# Tuning a minibinder against a DUF1257 protein

A glutamine stood out at this site, reaching from one of the target's helices to hydrogen-bond with the binder's backbone. The target was a DUF1257 domain-containing protein from Methanomicrobiales, and the binder was a 94-residue miniprotein. All structures and binding effects here came from computation, not experiment.

Target sequence: MSHFSRIKTTFRNRSVLSTCLKEMGYHVQEGGTIRGYHGIQRVDLAVMGKNGYGVGFVQNTDGCYDLLADSWGVKGRDRKIQDALERDYPRIQQRYARMLVREQTEREGYSIVEEVEQEDGSVRIVVRRWT

Starting binder: GLEKVKKYVKKYGGAISAEEVEKIIEEVLKDPNKTADEMIRELVRRYLDILRKLGEDEFVRFLGNPPFVESEEEQKKEILKSFLVAVVKNSKKQ

Predicted starting complex, target first:
Amino acid sequence: MSHFSRIKTTFRNRSVLSTCLKEMGYHVQEGGTIRGYHGIQRVDLAVMGKNGYGVGFVQNTDGCYDLLADSWGVKGRDRKIQDALERDYPRIQQRYARMLVREQTEREGYSIVEEVEQEDGSVRIVVRRWT
Amino acid sequence: GLEKVKKYVKKYGGAISAEEVEKIIEEVLKDPNKTADEMIRELVRRYLDILRKLGEDEFVRFLGNPPFVESEEEQKKEILKSFLVAVVKNSKKQ
Repeated sequence: MSHFSRIKTTFRNRSVLSTCLKEMGYHVQEGGTIRGYHGIQRVDLAVMGKNGYGVGFVQNTDGCYDLLADSWGVKGRDRKIQDALERDYPRIQQRYARMLVREQTEREGYSIVEEVEQEDGSVRIVVRRWT
Repeated sequence: GLEKVKKYVKKYGGAISAEEVEKIIEEVLKDPNKTADEMIRELVRRYLDILRKLGEDEFVRFLGNPPFVESEEEQKKEILKSFLVAVVKNSKKQ
């Protein structure tokens, strides 16, 4: 039945995930569909390619998002987006975590006064209490 | 896994010891009902509460690049290893 490959992720917050993907240069559409060999599939987030094909995220029953991509796309379909997302996954996870950190820090009465990516790919964050 | 945390706390100095960081990590990991998102938020709350009680206004935090894992339980462990918190009273003084 399904010819979409399905990769589990640990992302749970659609808004945060969408923002992170956009900041990394991906073209993201809230909702919509992705095109596969056997037709279209509705998704919660679509990451669009130049030719209208893309990959999507769909929330599973656990509350996490699964990445859906056309398993038949090997025949010249633009696999670059799926490959890029899989390669970028650690950086996407880091940005996702940074946004949760930022949100929670602000809830606790602090502001972020410095946020600098280090040479090893980690992020140095300095906060200051404003209340 | 916690040798990396101890190394970073020694290198950067901090308002809390590596042993205290280890204890916070263990406590957060014990709750089977927390998601990775909730765990991140709880770590932030605990660290900021410590700073607030000590009268500290600034700290330094490092967020690493966790590897791709398919299990949320394994991701929690990798996130904790990657959220190396060097909590400093004044990062210039250390």

That glutamine was target Gln94, and its partner was Leu63 in the binder's strand. The binder's third helix lay along target residues Tyr96 to Glu108. Each round tested a substitution on the reference, meaning the best design up to that point.

## Round 1: Asn65Ile

The predicted verdict on Asn65Ile was inconsequential. In this binder loop, asparagine had only grazed target Pro90, Arg91, Gln94 and Gly121, whereas isoleucine settled against Gln94. That extra packing apparently counted for little, and the starting design remained the reference.

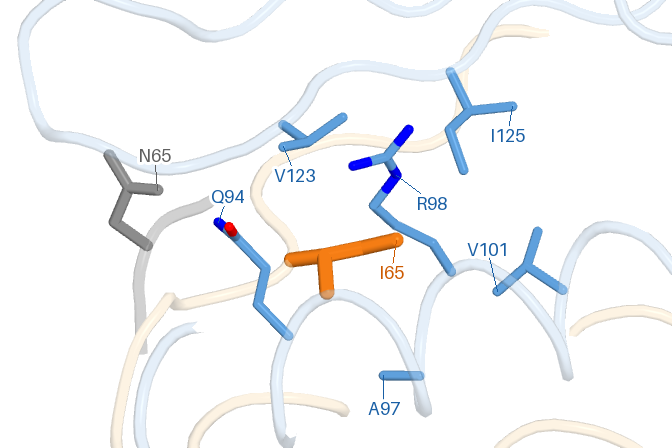
Asn65Ile, with the old binder laid onto the new pose, the old side chain gray, the new one orange, and target residues including Gln94, Arg98 and Val123 blue. Throughout, dashed lines are the polar contacts of just the one model drawn; the description keeps to bonds found in a majority of the models.

## Round 2: Leu63Ile

The Leu63Ile variant was predicted to bind about as tightly as the reference. This strand position kept its backbone hydrogen bond to target Gln94 and its packing against Arg98. Isoleucine also touched target Val101 and Ile125 and formed a backbone hydrogen bond with Val123. The contacts did not explain why these additions brought no gain, and Leu63 stayed.

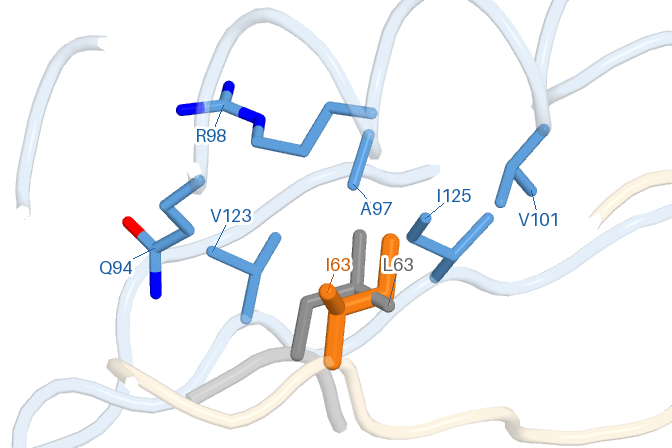
Leu63Ile among target Gln94, Arg98, Val101, Val123 and Ile125.

## Round 3: Arg61Leu

Arg61Leu was, by the calculation, probably a better binder. Arginine at this strand position had made only glancing contact with target Val123, Arg124 and Ile125. With leucine, the binder's backbone hydrogen-bonded to that of target Ile125, as neighboring strands do in a sheet.

Since the new bond involved only main-chain atoms, the side chain presumably helped indirectly. An uncharged, hydrophobic residue should sit more comfortably than a cation near target Ile125 and the positive Arg124, letting the strands close up. This variant became the reference.

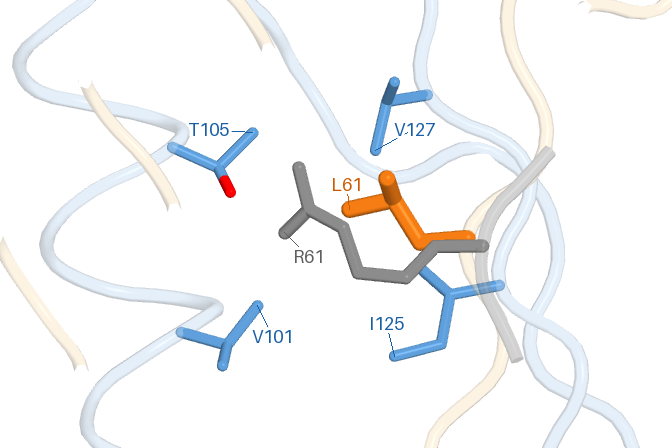
Arg61Leu with target Val101, Thr105, Ile125 and Val127.

## Round 4: Leu48Ile

With Leu48Ile in the binder, the complex was expected to be as stable as before. From the third helix, both isomers rested against target Thr105, Glu108 and Tyr110, suggesting that this patch cared little where the side chain branched. The reference kept leucine.

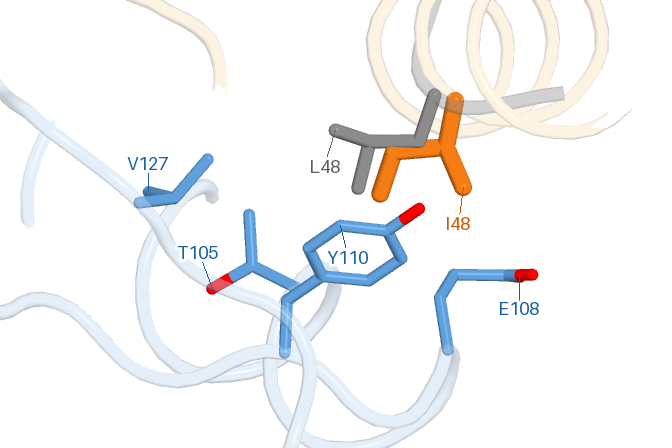
Leu48Ile facing target Thr105, Glu108, Tyr110 and Val127.

## Round 5: Pro66Ile

Pro66Ile had no appreciable predicted effect. Isoleucine lay against target Gln93, as the loop proline had. Elsewhere, binder Phe68 reached target Thr9 and binder Glu72 formed a salt bridge with target Arg12, while binder Ala36 and Ile79 left target Thr10 and Gln93, respectively. These shifts may have offset one another, and proline was retained.

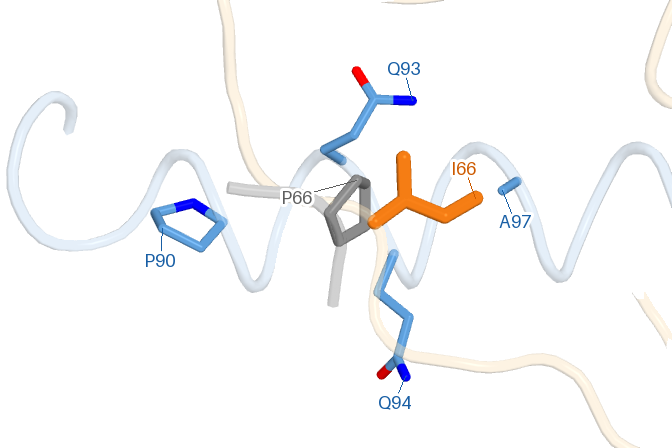
Pro66Ile beside target Pro90, Gln93, Gln94 and Ala97.

## Round 6: Leu48Phe

The Leu48Phe variant roughly matched the reference in computed affinity. The larger ring kept the contacts with target Thr105, Glu108 and Tyr110 and extended to Val127. Binder Asn65 gained packing against target Gly121 and binder Glu72 paired with target Arg12, but binder Ala36 lost target Thr10. The patch seemed to accept extra bulk without rewarding it, so leucine stayed.

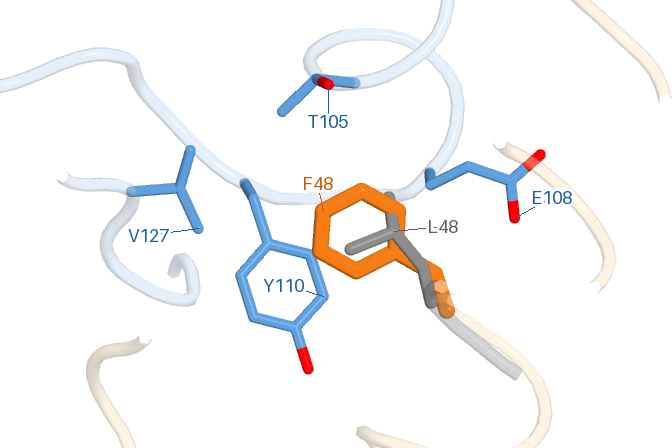
Leu48Phe with target Thr105, Glu108, Tyr110 and Val127.

## Round 7: Asn65Ile

Asn65Ile, now tried alongside Leu61, was modelled as a probable improvement. In the reference, the loop asparagine touched target Pro90 and hydrogen-bonded to Gln94 and the backbone of Gly121. Isoleucine traded those bonds for packing across target Pro90, Arg91, Gln94 and Gly121, and neighboring binder Pro66 came against Gln94 too.

The same substitution had been neutral in round 1. Plausibly, the strand pairing that came with Leu61 had seated the loop where a bulkier side chain could fill this space. The new reference carried both Leu61 and Ile65.

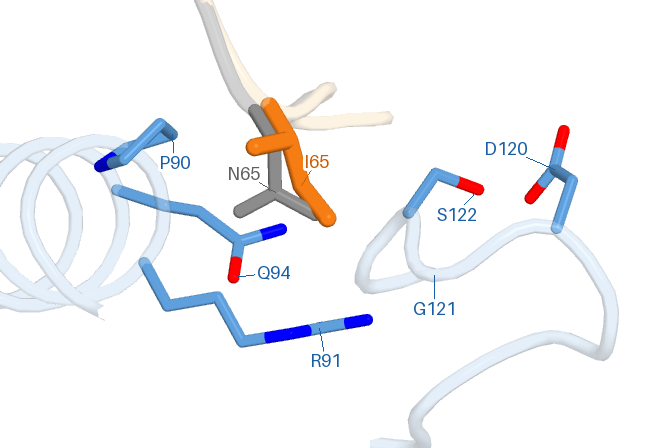
Asn65Ile among target Pro90, Arg91, Gln94 and Gly121.

## Round 8: Val44Lys

Once the binder acquired Val44Lys, the complex was predicted to be less stable. Valine in the third helix had nestled against target Val101 and Gln104. Lysine kept both, reached Thr105 and made a salt bridge with Glu108. However, binder Ile40 lost target Leu100, and binder Arg45 lost target Gln104 and Glu108.

A long, charged side chain probably disturbed the close fit between the helices, at a cost the salt bridge could not repay. Valine was kept.

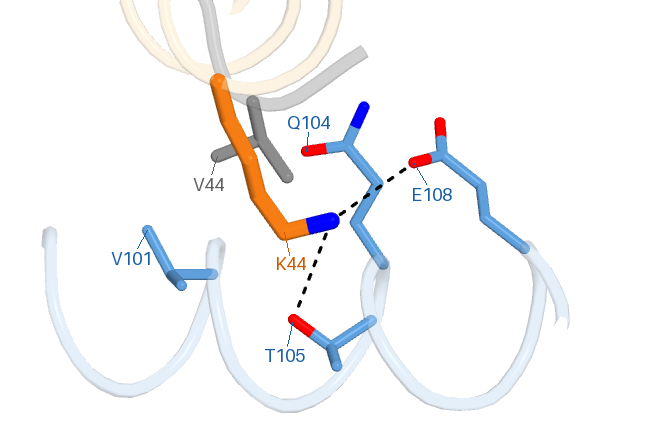
Val44Lys opposite target Val101, Gln104, Thr105 and Glu108.

## Round 9: Ile65Gln

The computed verdict on Ile65Gln was neutral. Like isoleucine, glutamine covered target Pro90, Arg91, Gln94 and Gly121. It added a hydrogen bond to the Gly121 backbone, while binder Pro66 slipped off target Gln94. A polar residue doing equally well suggested that filling this space mattered more than hydrophobicity. Ile65 remained in the reference.

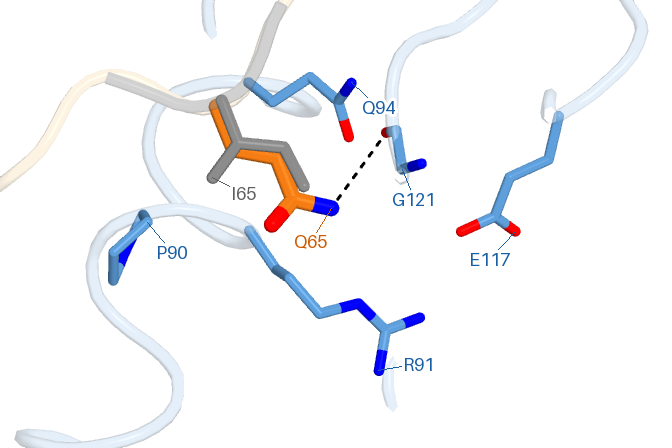
Ile65Gln with target Pro90, Arg91, Gln94, Glu117 and Gly121.

## Round 10: Arg45Met

The Arg45Met variant was expected to hold the target about as tightly as the reference. Both side chains leaned from the third helix onto target Gln104 and Glu108, so arginine was probably contributing its long stalk more than its charge. Binder Leu61 gained contact with target Val101, and binder Arg52 lost target Arg129. The substitution was not carried forward.

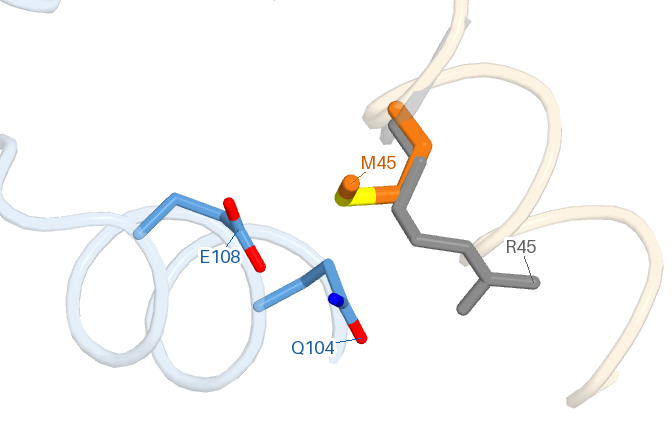
Arg45Met next to target Gln104 and Glu108.

## Round 11: Val87Asp

Val87Asp was probably a neutral change, according to the prediction. Neither residue made lasting contact with the target from this loop near the binder's C-terminus. Binder Tyr8 lost its hydrogen bonds to target Asp120 and Ser122, which hinted that they were dispensable. The reference was unchanged.

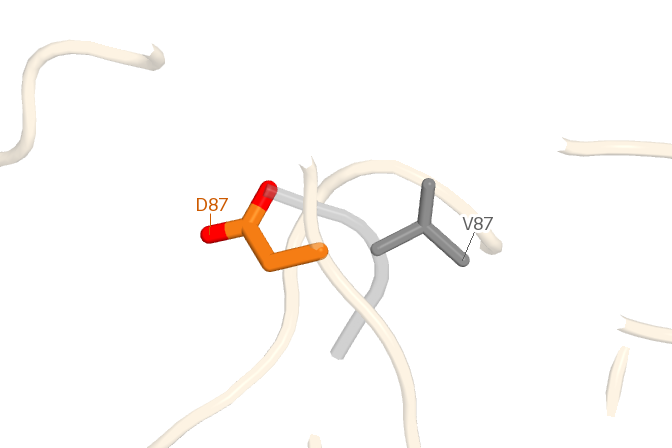
Val87Asp, with no target residue close enough to draw.

## Round 12: Arg52Lys

With Arg52Lys, the modelled complex was as stable as before. In the reference, this third-helix arginine lay against target Arg129. Lysine kept that contact, touched target Tyr110, and engaged Glu108 through a salt bridge and a hydrogen bond to its backbone. Such polar bonds compete with water, which may be why they brought no net benefit. Arginine stayed.

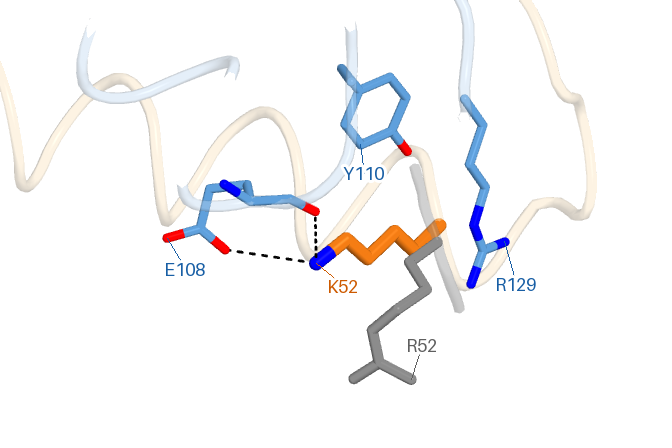
Arg52Lys near target Glu108, Tyr110 and Arg129.

## Round 13: Arg41Tyr

Arg41Tyr came out as inconsequential for predicted binding. The third-helix arginine had a salt bridge to target Glu103 and both packed against and hydrogen-bonded to Gln104, but it sat near the like charge of target Arg107. Tyrosine lay across target Leu100, Glu103 and Gln104 and hydrogen-bonded to Glu103. Broader packing and less repulsion plausibly balanced the lost salt bridge, and the reference stood.

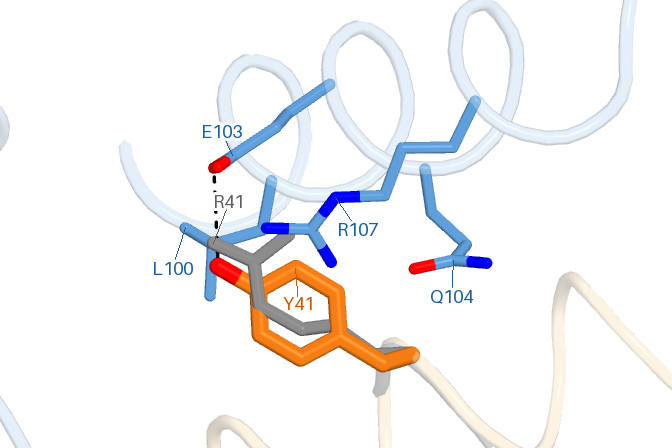
Arg41Tyr with target Leu100, Glu103, Gln104 and Arg107.

## Round 14: Ile65Leu

The Ile65Leu variant was computed to bind about as well as the reference. Leucine met the same target residues, Pro90, Arg91, Gln94 and Gly121, although binder Pro66 again lost Gln94. Exact shape seemed unimportant among these side chains, all bulkier than asparagine. Isoleucine was retained.

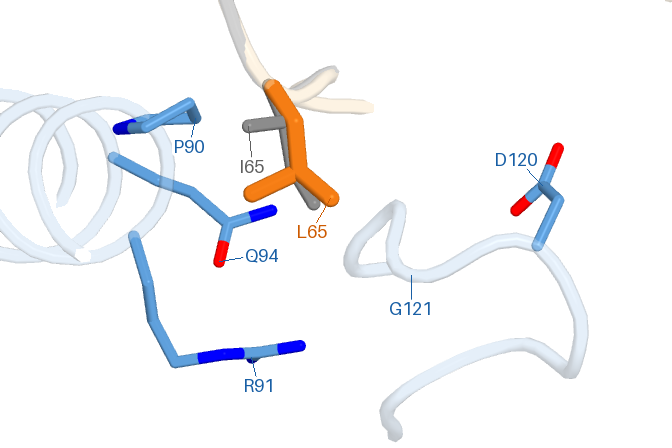
Ile65Leu among target Pro90, Arg91, Gln94, Asp120 and Gly121.

## Round 15: Leu61Met

Leu61Met probably made no difference to modelled binding. Methionine preserved the backbone hydrogen bond with target Ile125, consistent with the idea that an uncharged, hydrophobic side chain here let the strands pair. Leucine stayed in the reference.

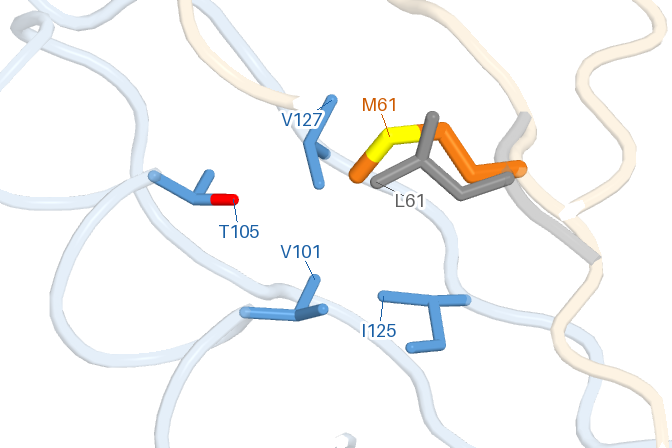
Leu61Met beside target Val101, Thr105, Ile125 and Val127.

## Round 16: Pro66Gln

Giving the binder Pro66Gln lowered the predicted stability of the complex. Glutamine still touched target Gln93 and Gln94, so the changes lay farther away. Binder Arg41 lost its hydrogen bond to target Gln104, binder Arg45 lost its packing there, and binder Ala36 left target Thr10. Binder Glu72 gained a salt bridge with target Arg12.

Since isoleucine had been tolerated on an earlier reference, the proline ring itself was probably not essential. The loop may instead have needed a nonpolar, conformationally restricted residue. Proline was kept.

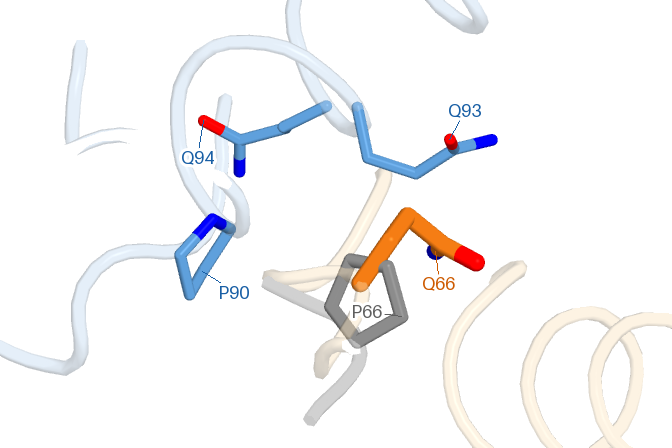
Pro66Gln alongside target Pro90, Gln93 and Gln94.

## Round 17: Glu72Met

For Glu72Met, the predicted verdict was no real change. Glutamate in the binder's fourth helix had been close to the like charge of target Asp62, while methionine rested on target Lys8 and Thr10. Exchanging repulsion for packing looked helpful, and the contacts did not reveal why it was not. The reference kept glutamate.

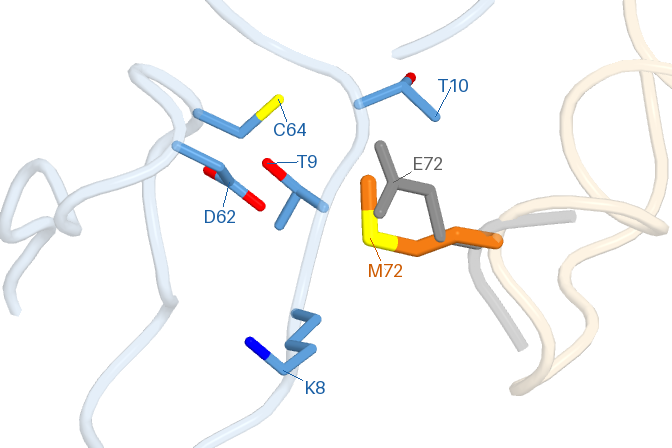
Glu72Met near target Lys8, Thr9, Thr10 and Asp62.

## Round 18: Leu61Lys

The Leu61Lys variant was predicted to bind less tightly than the reference. The backbone hydrogen bond to target Ile125 disappeared, leaving lysine just brushing Arg124 and Ile125. Binder Tyr8 also lost its bonds to target Asp120 and Ser122, and binder Ala36 lost target Thr10. New contacts from binder Arg52, Phe62 and Glu72 to target Tyr110, Val101 and Arg12, respectively, did not compensate.

Lysine thus resembled the original arginine, strengthening the inference that a positive charge here hindered strand pairing. Leucine was retained.

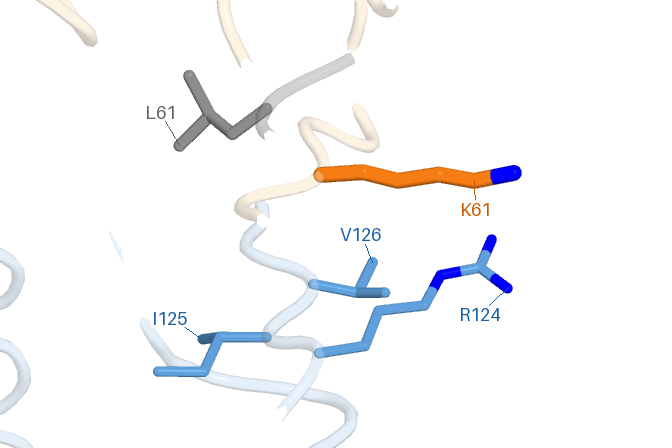
Leu61Lys, with the old binder laid onto the new pose, beside target Arg124, Ile125 and Val126.

## Round 19: Thr35Ser

Thr35Ser was computed to be most likely neutral. In the loop leading into the binder's third helix, either residue touched target Arg12, so threonine's extra methyl group appeared to add little. The substitution was not adopted.

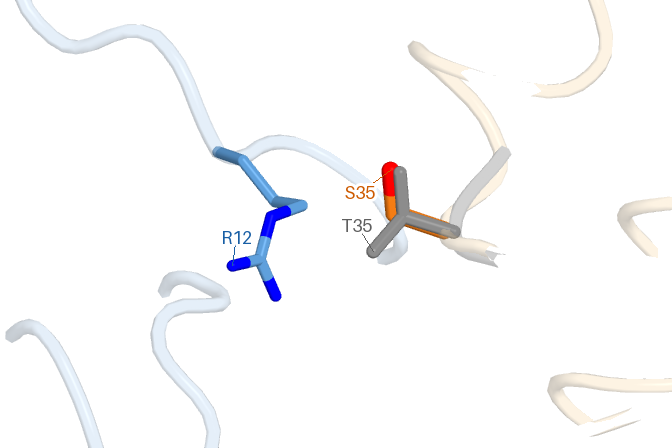
Thr35Ser next to target Arg12.

## The final design and what the target wanted

The best design overall was Arg61Leu/Asn65Ile, from rounds 3 and 7. It was predicted to bind better than the starting design, and its interface was modelled with confidence.

Final binder: GLEKVKKYVKKYGGAISAEEVEKIIEEVLKDPNKTADEMIRELVRRYLDILRKLGEDEFVLFLGIPPFVESEEEQKKEILKSFLVAVVKNSKKQ

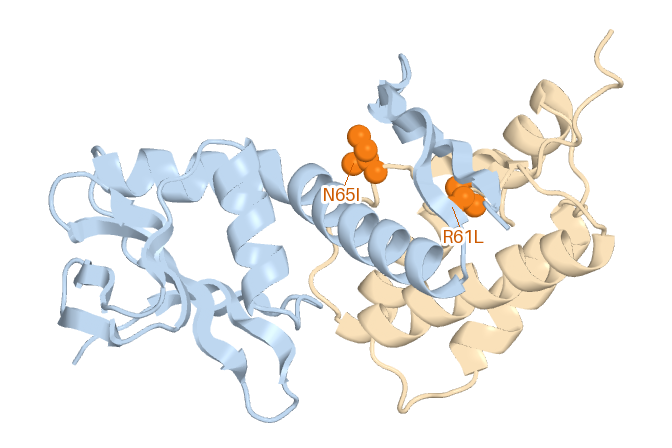
The whole final complex, with the target pale blue, the binder pale orange, and the Arg61Leu/Asn65Ile side chains as orange spheres.

The predictions favored a binder that paired with the target's strand, with backbone hydrogen bonds from binder Asp57, Phe59, Leu61 and Leu63 to target Arg129, Val127, Ile125 and Val123. Binder position 61 did best with a hydrophobic side chain, leucine or methionine. With Leu61 in place, position 65 favored enough bulk to cover target Pro90, Arg91, Gln94 and Gly121, which isoleucine, leucine and glutamine all supplied. Proline or isoleucine suited binder position 66.

Along the binder's third helix, Ile40, Val44 and Leu48 provided nonpolar packing against the target's helix. The models favored compact valine over lysine at 44 and accepted leucine, isoleucine or phenylalanine at 48. Binder positions 35, 41, 45, 52, 63, 72 and 87 each tolerated the one alternative tried.

The choices to avoid, by these predictions, were a positive charge at binder position 61, lysine at 44 and glutamine at 66. New salt bridges never came with an improvement, whereas better strand pairing at 61 and fuller packing at 65 did.